A tyrosine on a loop, flanked by aspartates, marks this site on the cyclin-dependent kinases regulatory subunit from Eumetazoa. Beside it, strands present aromatic and aliphatic side chains, and further loop residues include a methionine, a histidine and a glutamate.

Target sequence: MPQDQISYSDKYFDDKYEYRHVILPSDIAKLVPKNHLMTETEWRNLGVQQSPGWIHYMVHAPEPHVLLFRRPLPISQQRDQNGVSAHGAPIMIG

Starting design, a helical minibinder of 88 residues: SERELRILKRVLKRLIRRMERYKNSGNEVIVDGAARAFRRELKRAETPEQASMAIRLLLVFADAHLGEEPYKALEKAAKEMVKEEAAQ

Modelled complex:
Amino acid sequence: MPQDQISYSDKYFDDKYEYRHVILPSDIAKLVPKNHLMTETEWRNLGVQQSPGWIHYMVHAPEPHVLLFRRPLPISQQRDQNGVSAHGAPIMIG
Amino acid sequence: SERELRILKRVLKRLIRRMERYKNSGNEVIVDGAARAFRRELKRAETPEQASMAIRLLLVFADAHLGEEPYKALEKAAKEMVKEEAAQ
Repeated sequence: MPQDQISYSDKYFDDKYEYRHVILPSDIAKLVPKNHLMTETEWRNLGVQQSPGWIHYMVHAPEPHVLLFRRPLPISQQRDQNGVSAHGAPIMIG
Repeated sequence: SERELRILKRVLKRLIRRMERYKNSGNEVIVDGAARAFRRELKRAETPEQASMAIRLLLVFADAHLGEEPYKALEKAAKEMVKEEAAQ
């Protein structure tokens, strides 16, 4: 089953993004477009299962079966000019 | 096998150190973050497949965030390290 053969790496981070690699079996990897980055619909059609917001941001040409994803880190406290969250609580940093 | 696992874990350990040589002021945060993630996998890996996957993902990281020349240097280093460790 194609989805049972798809592997998901642990995540790593910088100060703006979380990153993940998704490893496809070779039969699915042949379907990966080589000249454009996939939309969410496209990579879901390959059988990749992950929460919304992941962006296919780069192609690693030597191993096209490895998909590179990133997602902006959550910004849970925003839309408040005085550092108070949209839910009324002070924003906690850290 | 146990021998294969030990070889690949030593290669991964050496390769993480080699990757960190490419750290600079522009990439310090992501290189440190990736190194931490790969060292965590180094400790957790209990099969050759897990160790081999971590090495592969380190090379993917190098291509994505360090550039073509560091990627190729690390790929070459990984192949040489496998041969060296297997010969011991």

All structures and outcomes here come from comparing predicted interfaces, and none is measured. Each mutant is made from, and judged against, the best design so far, called the template.

At the start, binder helix 2 lies along the target loop carrying Asp10, Tyr12 and Asp14. Helix 3 crosses the strands at target His21, Ile23, Val66 and Leu68, and helix 4 reaches target His60 and Pro62.

## Mutant 1

Ile30Tyr, Leu57Asp and Ala64Met together rank far below the template. In the template, binder Ile30 rests against target Tyr12, Asp14 and Tyr19, binder Leu57 against target His21 and Ile23, and binder Ala64 against target Met58. The mutant has no reliable pose, so its contacts are unknown. Burying a carboxylate beside target Ile23 could be costly, as could enlarging the other two side chains.

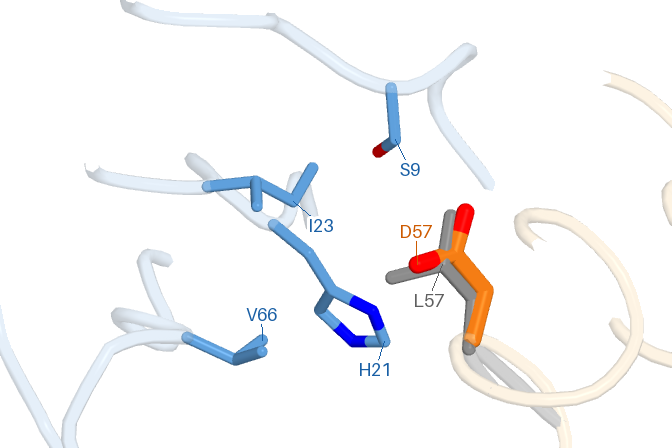
Leu57Asp laid onto the template's pose, with the old side chain gray, the new one orange, and target Ser9, His21, Ile23 and Val66 blue. In every panel, a dashed line is a polar contact in that particular model; the discussion ignores those that don't recur across predictions.

## Mutant 2

With Glu41Asn, Leu57Gln and His65Trp, predicted affinity falls sharply. Removing binder Glu41 should relieve repulsion from target Asp10. However, binder His65 touches target Tyr19 and hydrogen-bonds to target Tyr57, an arrangement that a bulky indole may not reproduce. The mutant cannot be placed confidently, and the three effects cannot be separated.

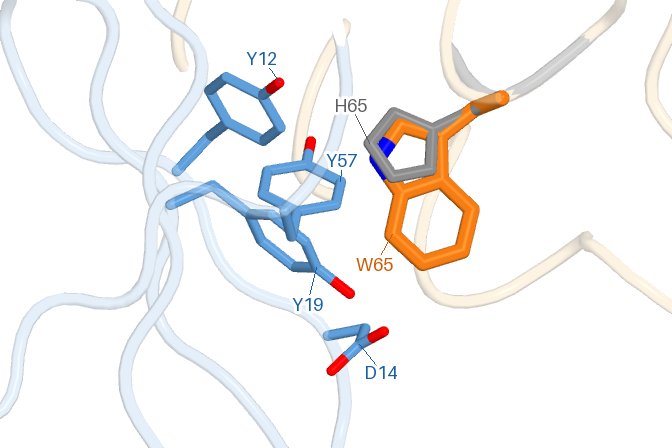
His65Trp overlaid on the template's pose, near target Tyr12, Asp14, Tyr19 and Tyr57.

## Mutant 3

The pair Arg56His and Ala64Tyr is strongly disfavored by the calculation. Binder Arg56 forms a salt bridge with target Glu63, which a shorter, mostly neutral histidine is unlikely to keep. Tyrosine may also be too large for the space alanine occupies against target Met58. Both explanations are inferences, since no dependable pose emerges.

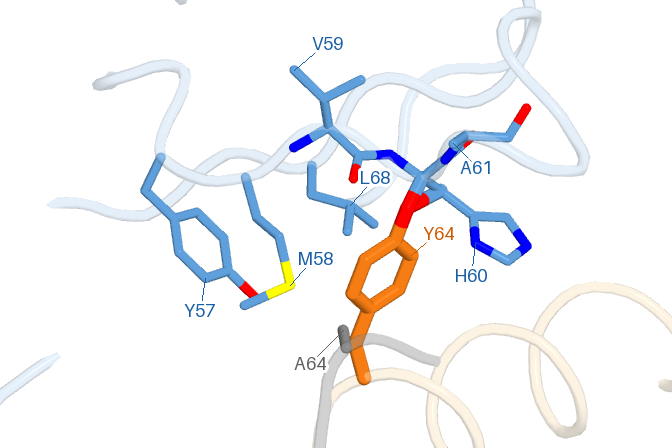
Ala64Tyr with target Tyr57, Met58, His60 and Leu68.

## Mutant 4

Arg44Lys, Leu57Lys and Leu59Arg leave the ranking about level and are not carried forward. Binder Lys44 preserves the salt bridge to target Asp10, and binder Arg40 gains one. Binder Lys57 lies against target Ser9 and Ile23, hydrogen-bonds to target Ser7 and makes a backbone hydrogen bond with target His21. Its methylene groups plausibly stand in for leucine while its amine reaches a polar partner.

Binder Arg59 pairs with target Glu63, whereas the leucine only grazes target His60. Extra polar contacts need not bring a net gain, perhaps because charged groups must shed water to form them.

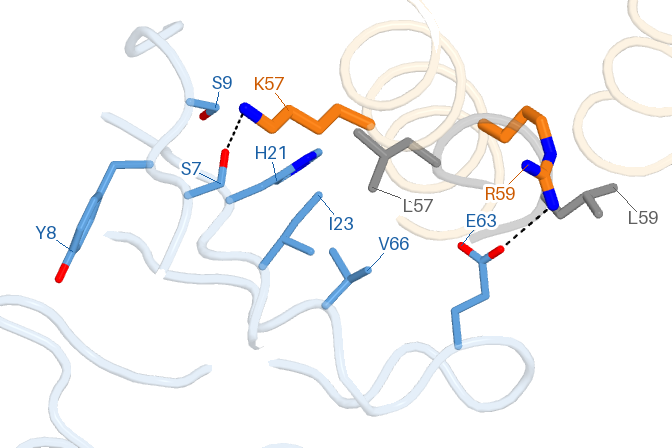
Leu57Lys and Leu59Arg with target Ser7, Ser9, His21, Ile23 and Glu63.

## Mutant 5

The mutant carrying Phe61Leu, His65Tyr and Tyr71Lys comes out far behind in the prediction. Each substitution replaces a contacting ring: binder Phe61 meets target Tyr12, binder His65 meets target Tyr19 and Tyr57, and binder Tyr71 meets target His60 and Pro62. Disrupted ring packing is a reasonable explanation, although the new arrangement is uncertain.

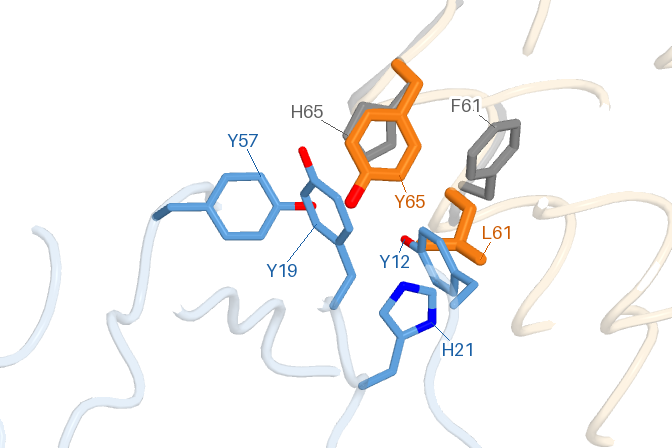
His65Tyr and Phe61Leu laid onto the template's pose, with target Tyr12, Tyr19, His21 and Tyr57.

## Mutant 6

Val29Phe with Val60Asn ranks lower than the template. Binder Val29 touches target Asp14, while binder Val60 sits centrally among target His21, His60, Val66 and Leu68. An amide may fit this partly hydrophobic hollow less well than a compact, branched side chain. The pose is unresolved, however, and the phenylalanine may contribute.

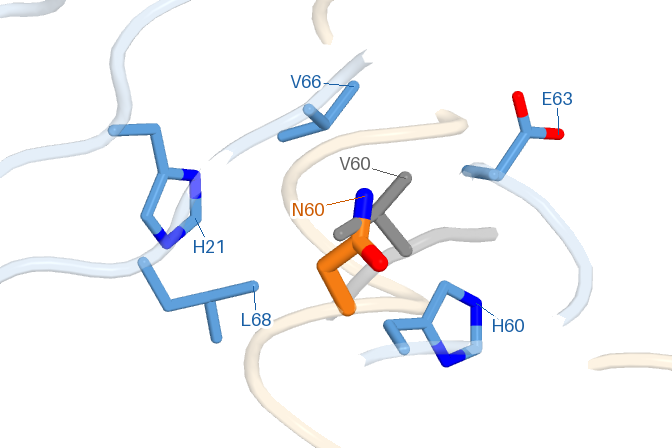
Val60Asn among target His21, His60, Val66 and Leu68.

## Mutant 7

Predicted affinity drops steeply with His65Val and Tyr71Pro. Valine cannot supply the histidine's hydrogen bond to target Tyr57. Proline removes the aromatic ring that lies on target His60 and Pro62 and, lacking a backbone NH, may distort binder helix 4. No trustworthy pose is available to distinguish these possibilities.

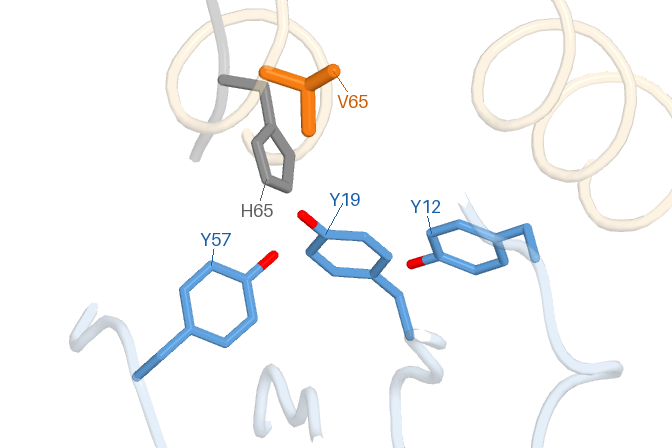
His65Val beside target Tyr12, Tyr19 and Tyr57.

## Mutant 8

The calculation disfavors Asp63Met combined with Ala64Met. Binder Asp63 rests against target His60 and hydrogen-bonds to it, and methionine is a poor replacement for that acceptor. Next door, the second methionine may crowd target Met58. The mutant's placement is uncertain, but the added hydrophobic surface brings no overall benefit.

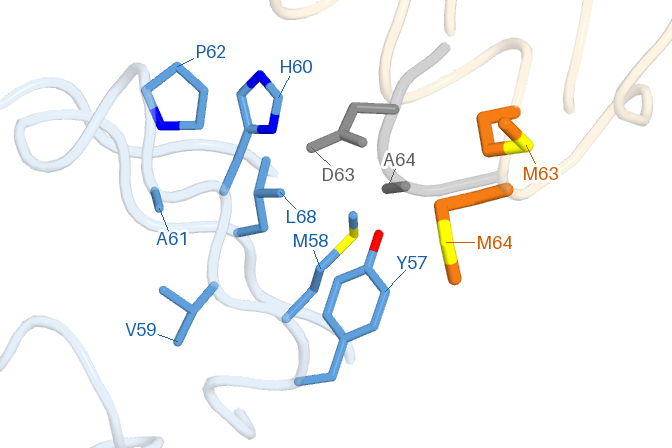
Ala64Met and Asp63Met with target Tyr57, Met58, His60 and Pro62.

## Mutant 9

Val29Tyr, Val60Asn and Asp63Leu put the design far behind in the prediction. As in mutant 6, a ring replaces the valine near target Asp14 and an amide replaces the central valine, and again no firm pose results. Losing the hydrogen bond from binder Asp63 to target His60 might explain the larger drop, though the ring at binder position 29 also differs.

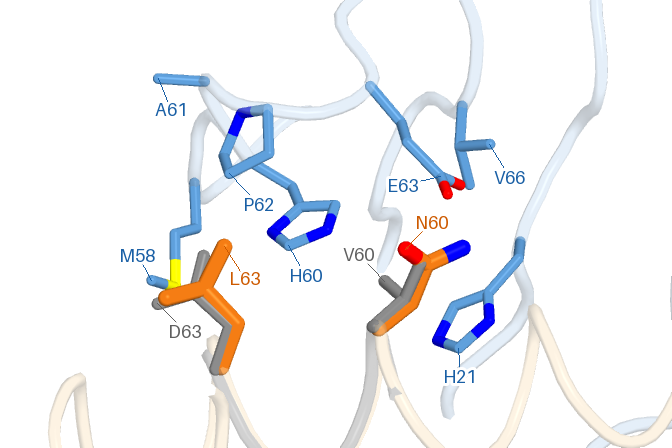
Val60Asn and Asp63Leu overlaid on the template's pose, with target His21, Met58, His60 and Val66.

## Mutant 10

Combining Arg56Gly, Phe61Leu and Asp63Leu ranks much lower. The substitutions remove the groups that form a salt bridge with target Glu63, an aromatic contact with target Tyr12 and a hydrogen bond with target His60. Glycine may also loosen binder helix 3, which carries all three positions. What contacts remain cannot be read reliably.

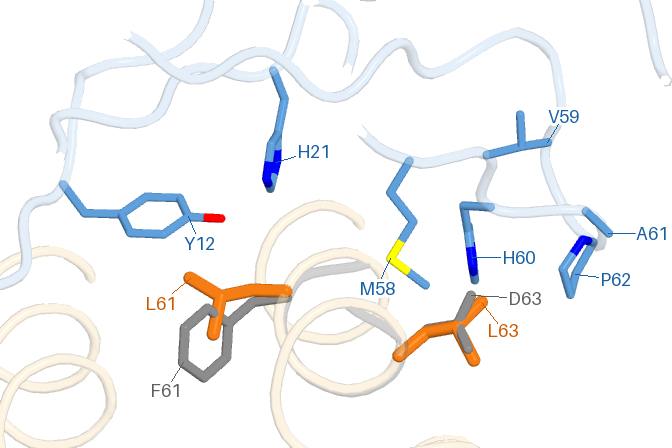
Asp63Leu and Phe61Leu laid onto the template's pose, near target Tyr12, His21, Met58 and His60.

## Mutant 11

With Val29Gln and Arg44Lys, predicted affinity is essentially unchanged, and the template stays. Binder Gln29 keeps the contact with target Asp14 and extends to target Asp15, hydrogen-bonding to its backbone. Binder Lys44 still pairs with target Asp10, and binder Arg40 gains a hydrogen bond to the backbone of target Lys11. The added contacts yield no evident advantage.

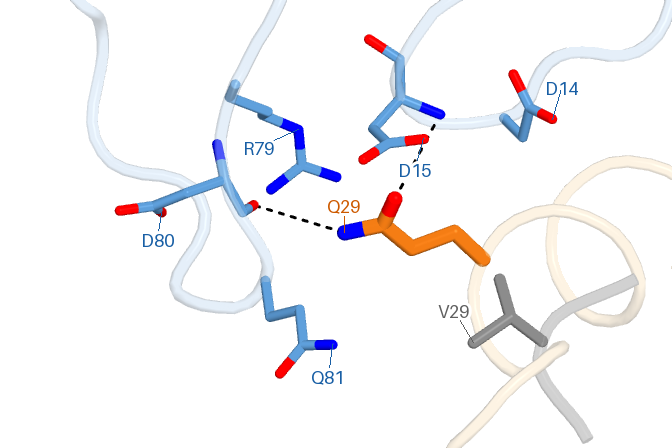
Val29Gln with target Asp14 and Asp15.

## Mutant 12

Arg44Gln, Asp63Asn and Tyr71Arg are together disfavored by the calculation. Neutral amides replace the charged partners of target Asp10 and His60, and arginine replaces the ring against target His60 and Pro62. Amides can still hydrogen-bond but cannot form salt bridges. With the pose in doubt, lost charge and lost ring packing are both candidate causes.

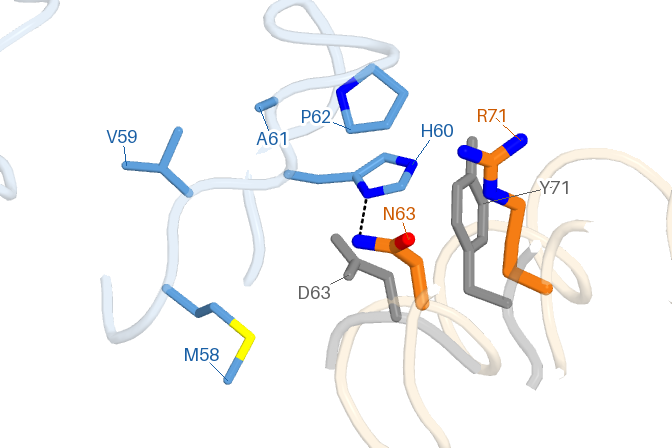
Asp63Asn and Tyr71Arg with target Met58, His60 and Pro62.

## Mutant 13

Ile30Val, Arg56Lys and Val60Thr together rank higher, and all three enter the template. Binder Val30 retains the contacts with target Tyr12, Asp14 and Tyr19. Binder Lys56 touches target Glu63 without the former salt bridge. Binder Thr60 takes valine's place among target His21, His60, Val66 and Leu68. Unlike asparagine, threonine keeps valine's beta-branched shape, suggesting that shape matters more here than strict hydrophobicity.

Elsewhere, binder Arg40 gains a salt bridge to target Asp10 and binder Leu57 reaches target Val66, while binder His65 loses its packing against target Tyr57 but keeps the hydrogen bond. No single substitution can be credited.

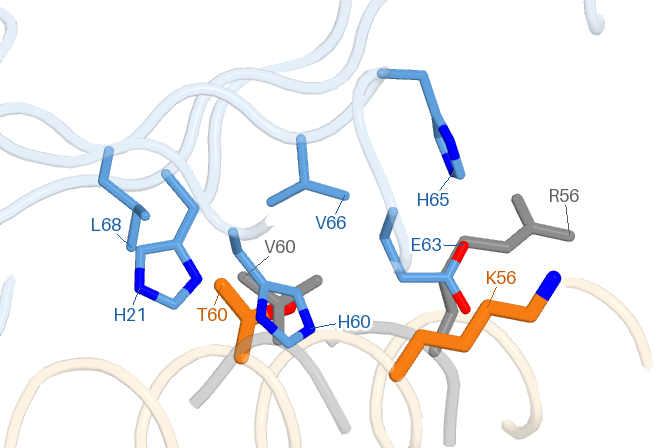
Val60Thr and Arg56Lys with target His21, His60, Glu63, Val66 and Leu68.

## Mutant 14

Arg40Thr, Glu49Gln and Leu57Met come out roughly even with the new template and are not kept. Binder Thr40 only brushes target Asp10, giving up the salt bridge, and binder position 49 has no lasting contact before or after. Binder Met57 stays against target His21 and Ile23, losing target Val66 but adding a backbone hydrogen bond with target His21. Binder His65 loses its packing on target Tyr12. These changes may be minor or may offset one another.

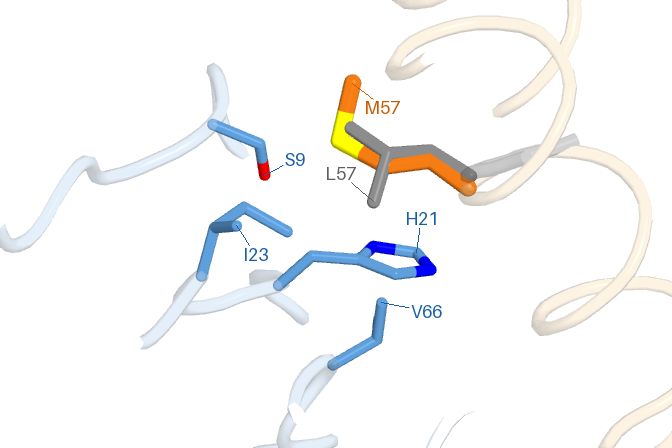
Leu57Met beside target Ser9, His21, Ile23 and Val66.

## Mutant 15

For Val29Gly, Asp63His and His65Phe, predicted affinity falls a long way. Glycine removes the side chain touching target Asp14, and histidine replaces the carboxylate bonded to target His60. Phenylalanine offers a ring to target Tyr12 and Tyr19 but has no nitrogen to bond with target Tyr57. Lost polar pairing may be responsible, though the model settles on no clear pose.

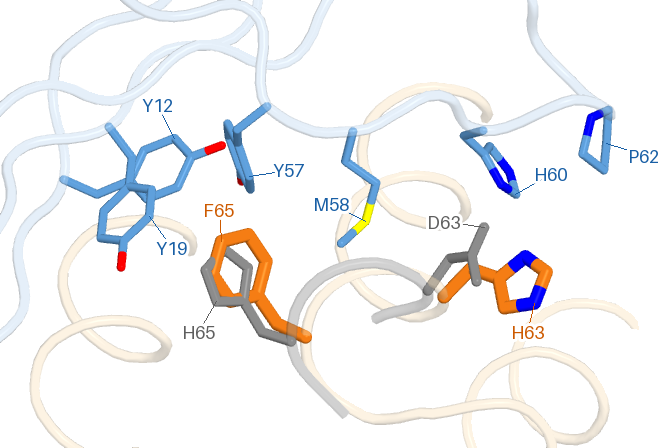
His65Phe and Asp63His with target Tyr12, Tyr19, Tyr57 and His60.

## Mutant 16

The calculation heavily disfavors Arg44Tyr, Phe61Gly and Ala64Ile. Tyrosine cannot keep the salt bridge to target Asp10, glycine strips away the ring against target Tyr12, and isoleucine adds bulk beside target Met58. A gap in one place and crowding in another would explain the result, but the mutant's geometry is too uncertain to confirm it.

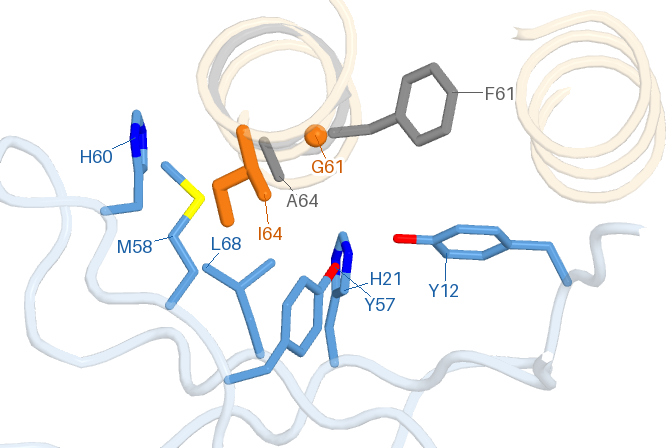
Ala64Ile and Phe61Gly overlaid on the template's pose, with target Tyr12, His21, Tyr57 and Met58.

## Mutant 17

Leu57Tyr, Asp63Ser and Ala64Leu rank far beneath the template. Binder Leu57 lies on target His21, Ile23 and Val66, where flexible lysine and methionine are tolerated but a rigid ring may not be. Serine may fall short of target His60, and leucine may crowd target Met58. Like the earlier mutants that enlarge binder Ala64, this one lacks a convincing pose.

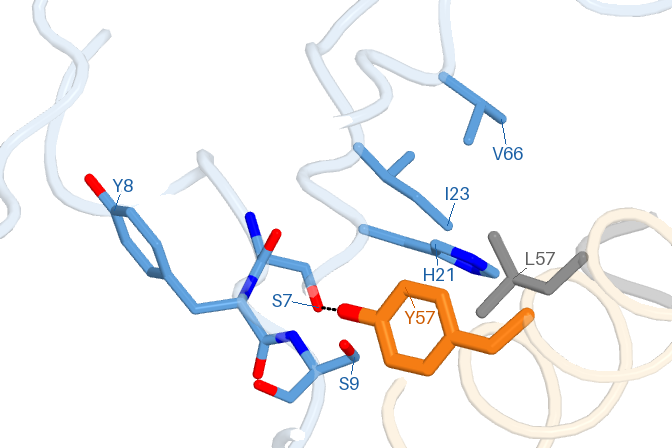
Leu57Tyr with target Ser7, Ser9, His21, Ile23 and Val66.

## Mutant 18

Val29Lys and Arg40Lys make little difference to predicted affinity, so the template is retained. Binder Lys29 exchanges valine's contact with target Asp14 for a salt bridge to target Asp15, and binder Lys40 maintains the pairing with target Asp10. Positive charge suits this acidic loop, but an ion pair at the rim may gain little in competition with water.

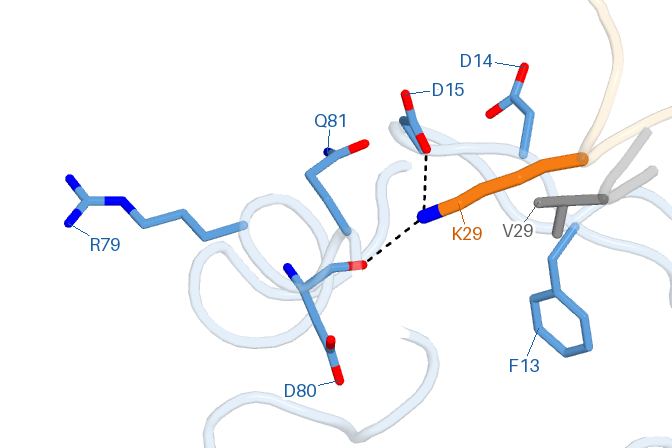
Val29Lys near target Phe13, Asp14 and Asp15.

## Mutant 19

Gly33Ser with Met81Phe comes out far ahead in the prediction, and both join the template. Binder Gly33 hardly reaches target Tyr12, whereas serine lies against target Tyr12 and Phe13 and hydrogen-bonds to the latter's backbone. Binder Val29 also gains contact with target Phe13, while binder Val30 loses target Tyr19.

A small hydroxyl side chain suits a close approach to a loop with available backbone groups, making serine the more visible explanation. Binder position 81 has no persistent target contact as either residue, but phenylalanine could affect the binder's own packing, and neither substitution is tested alone.

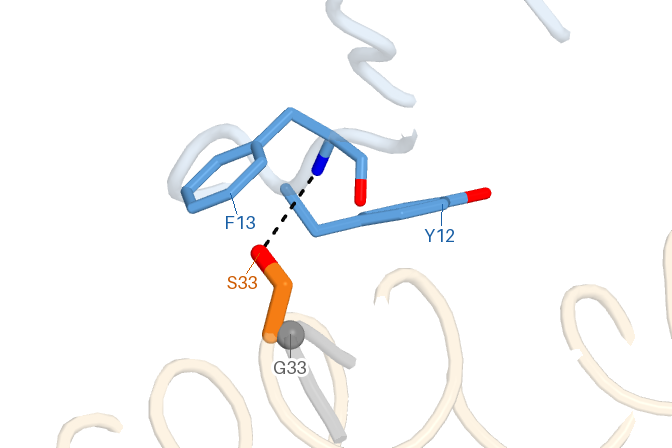
Gly33Ser with target Tyr12 and Phe13.

## The resulting design

Mutant 19 is the best design overall. It carries Ile30Val, Gly33Ser, Arg56Lys, Val60Thr and Met81Phe, ranks far above the start and has a confidently predicted interface.

Final sequence: SERELRILKRVLKRLIRRMERYKNSGNEVVVDSAARAFRRELKRAETPEQASMAIKLLLTFADAHLGEEPYKALEKAAKEFVKEEAAQ

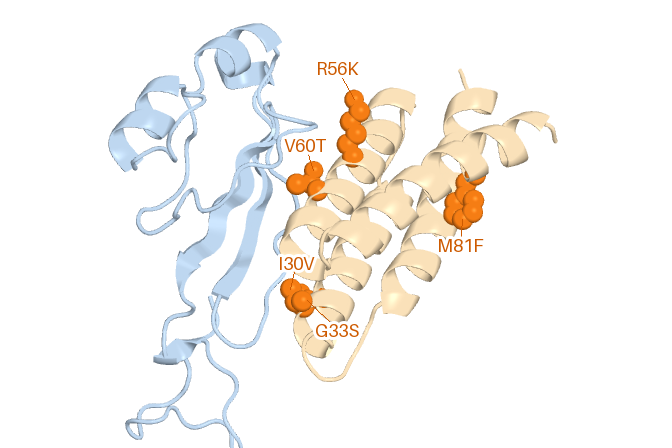
The whole final complex, with the target pale blue, the binder pale orange and the side chains that differ from the start as orange spheres.

## What this target wants

Every mutant combines substitutions, so preferences at single positions are inferred. Along binder helix 2, the predictions favor small side chains against the target loop from Tyr12 to Asp14: Val30, Ala34 and a Ser33 that bonds to the target backbone. Arginine or lysine at binder position 44 suits target Asp10. Binder position 29 accepts valine, glutamine or lysine, and position 40 accepts arginine, lysine or threonine.

On binder helix 3, the predictions favor a compact, beta-branched residue at position 60, facing the target strands, and leucine or a flexible chain at position 57. The salt bridge from binder position 56 appears dispensable. All designs that hold level or advance keep binder Phe61 against target Tyr12, binder Asp63 and Tyr71 at target His60, binder Ala64 beside target Met58, and binder His65 among the target tyrosines.

The calculation disfavors combinations that enlarge binder Ala64, put asparagine at binder position 60, put aspartate, glutamine or tyrosine at binder position 57, or replace binder Phe61, Asp63, His65 or Tyr71. Mutants with new salt bridges from binder position 29 or 59 merely hold level. The predicted gains come with modest changes of shape at the interface that leave its aromatic and hydrogen-bonding residues in place.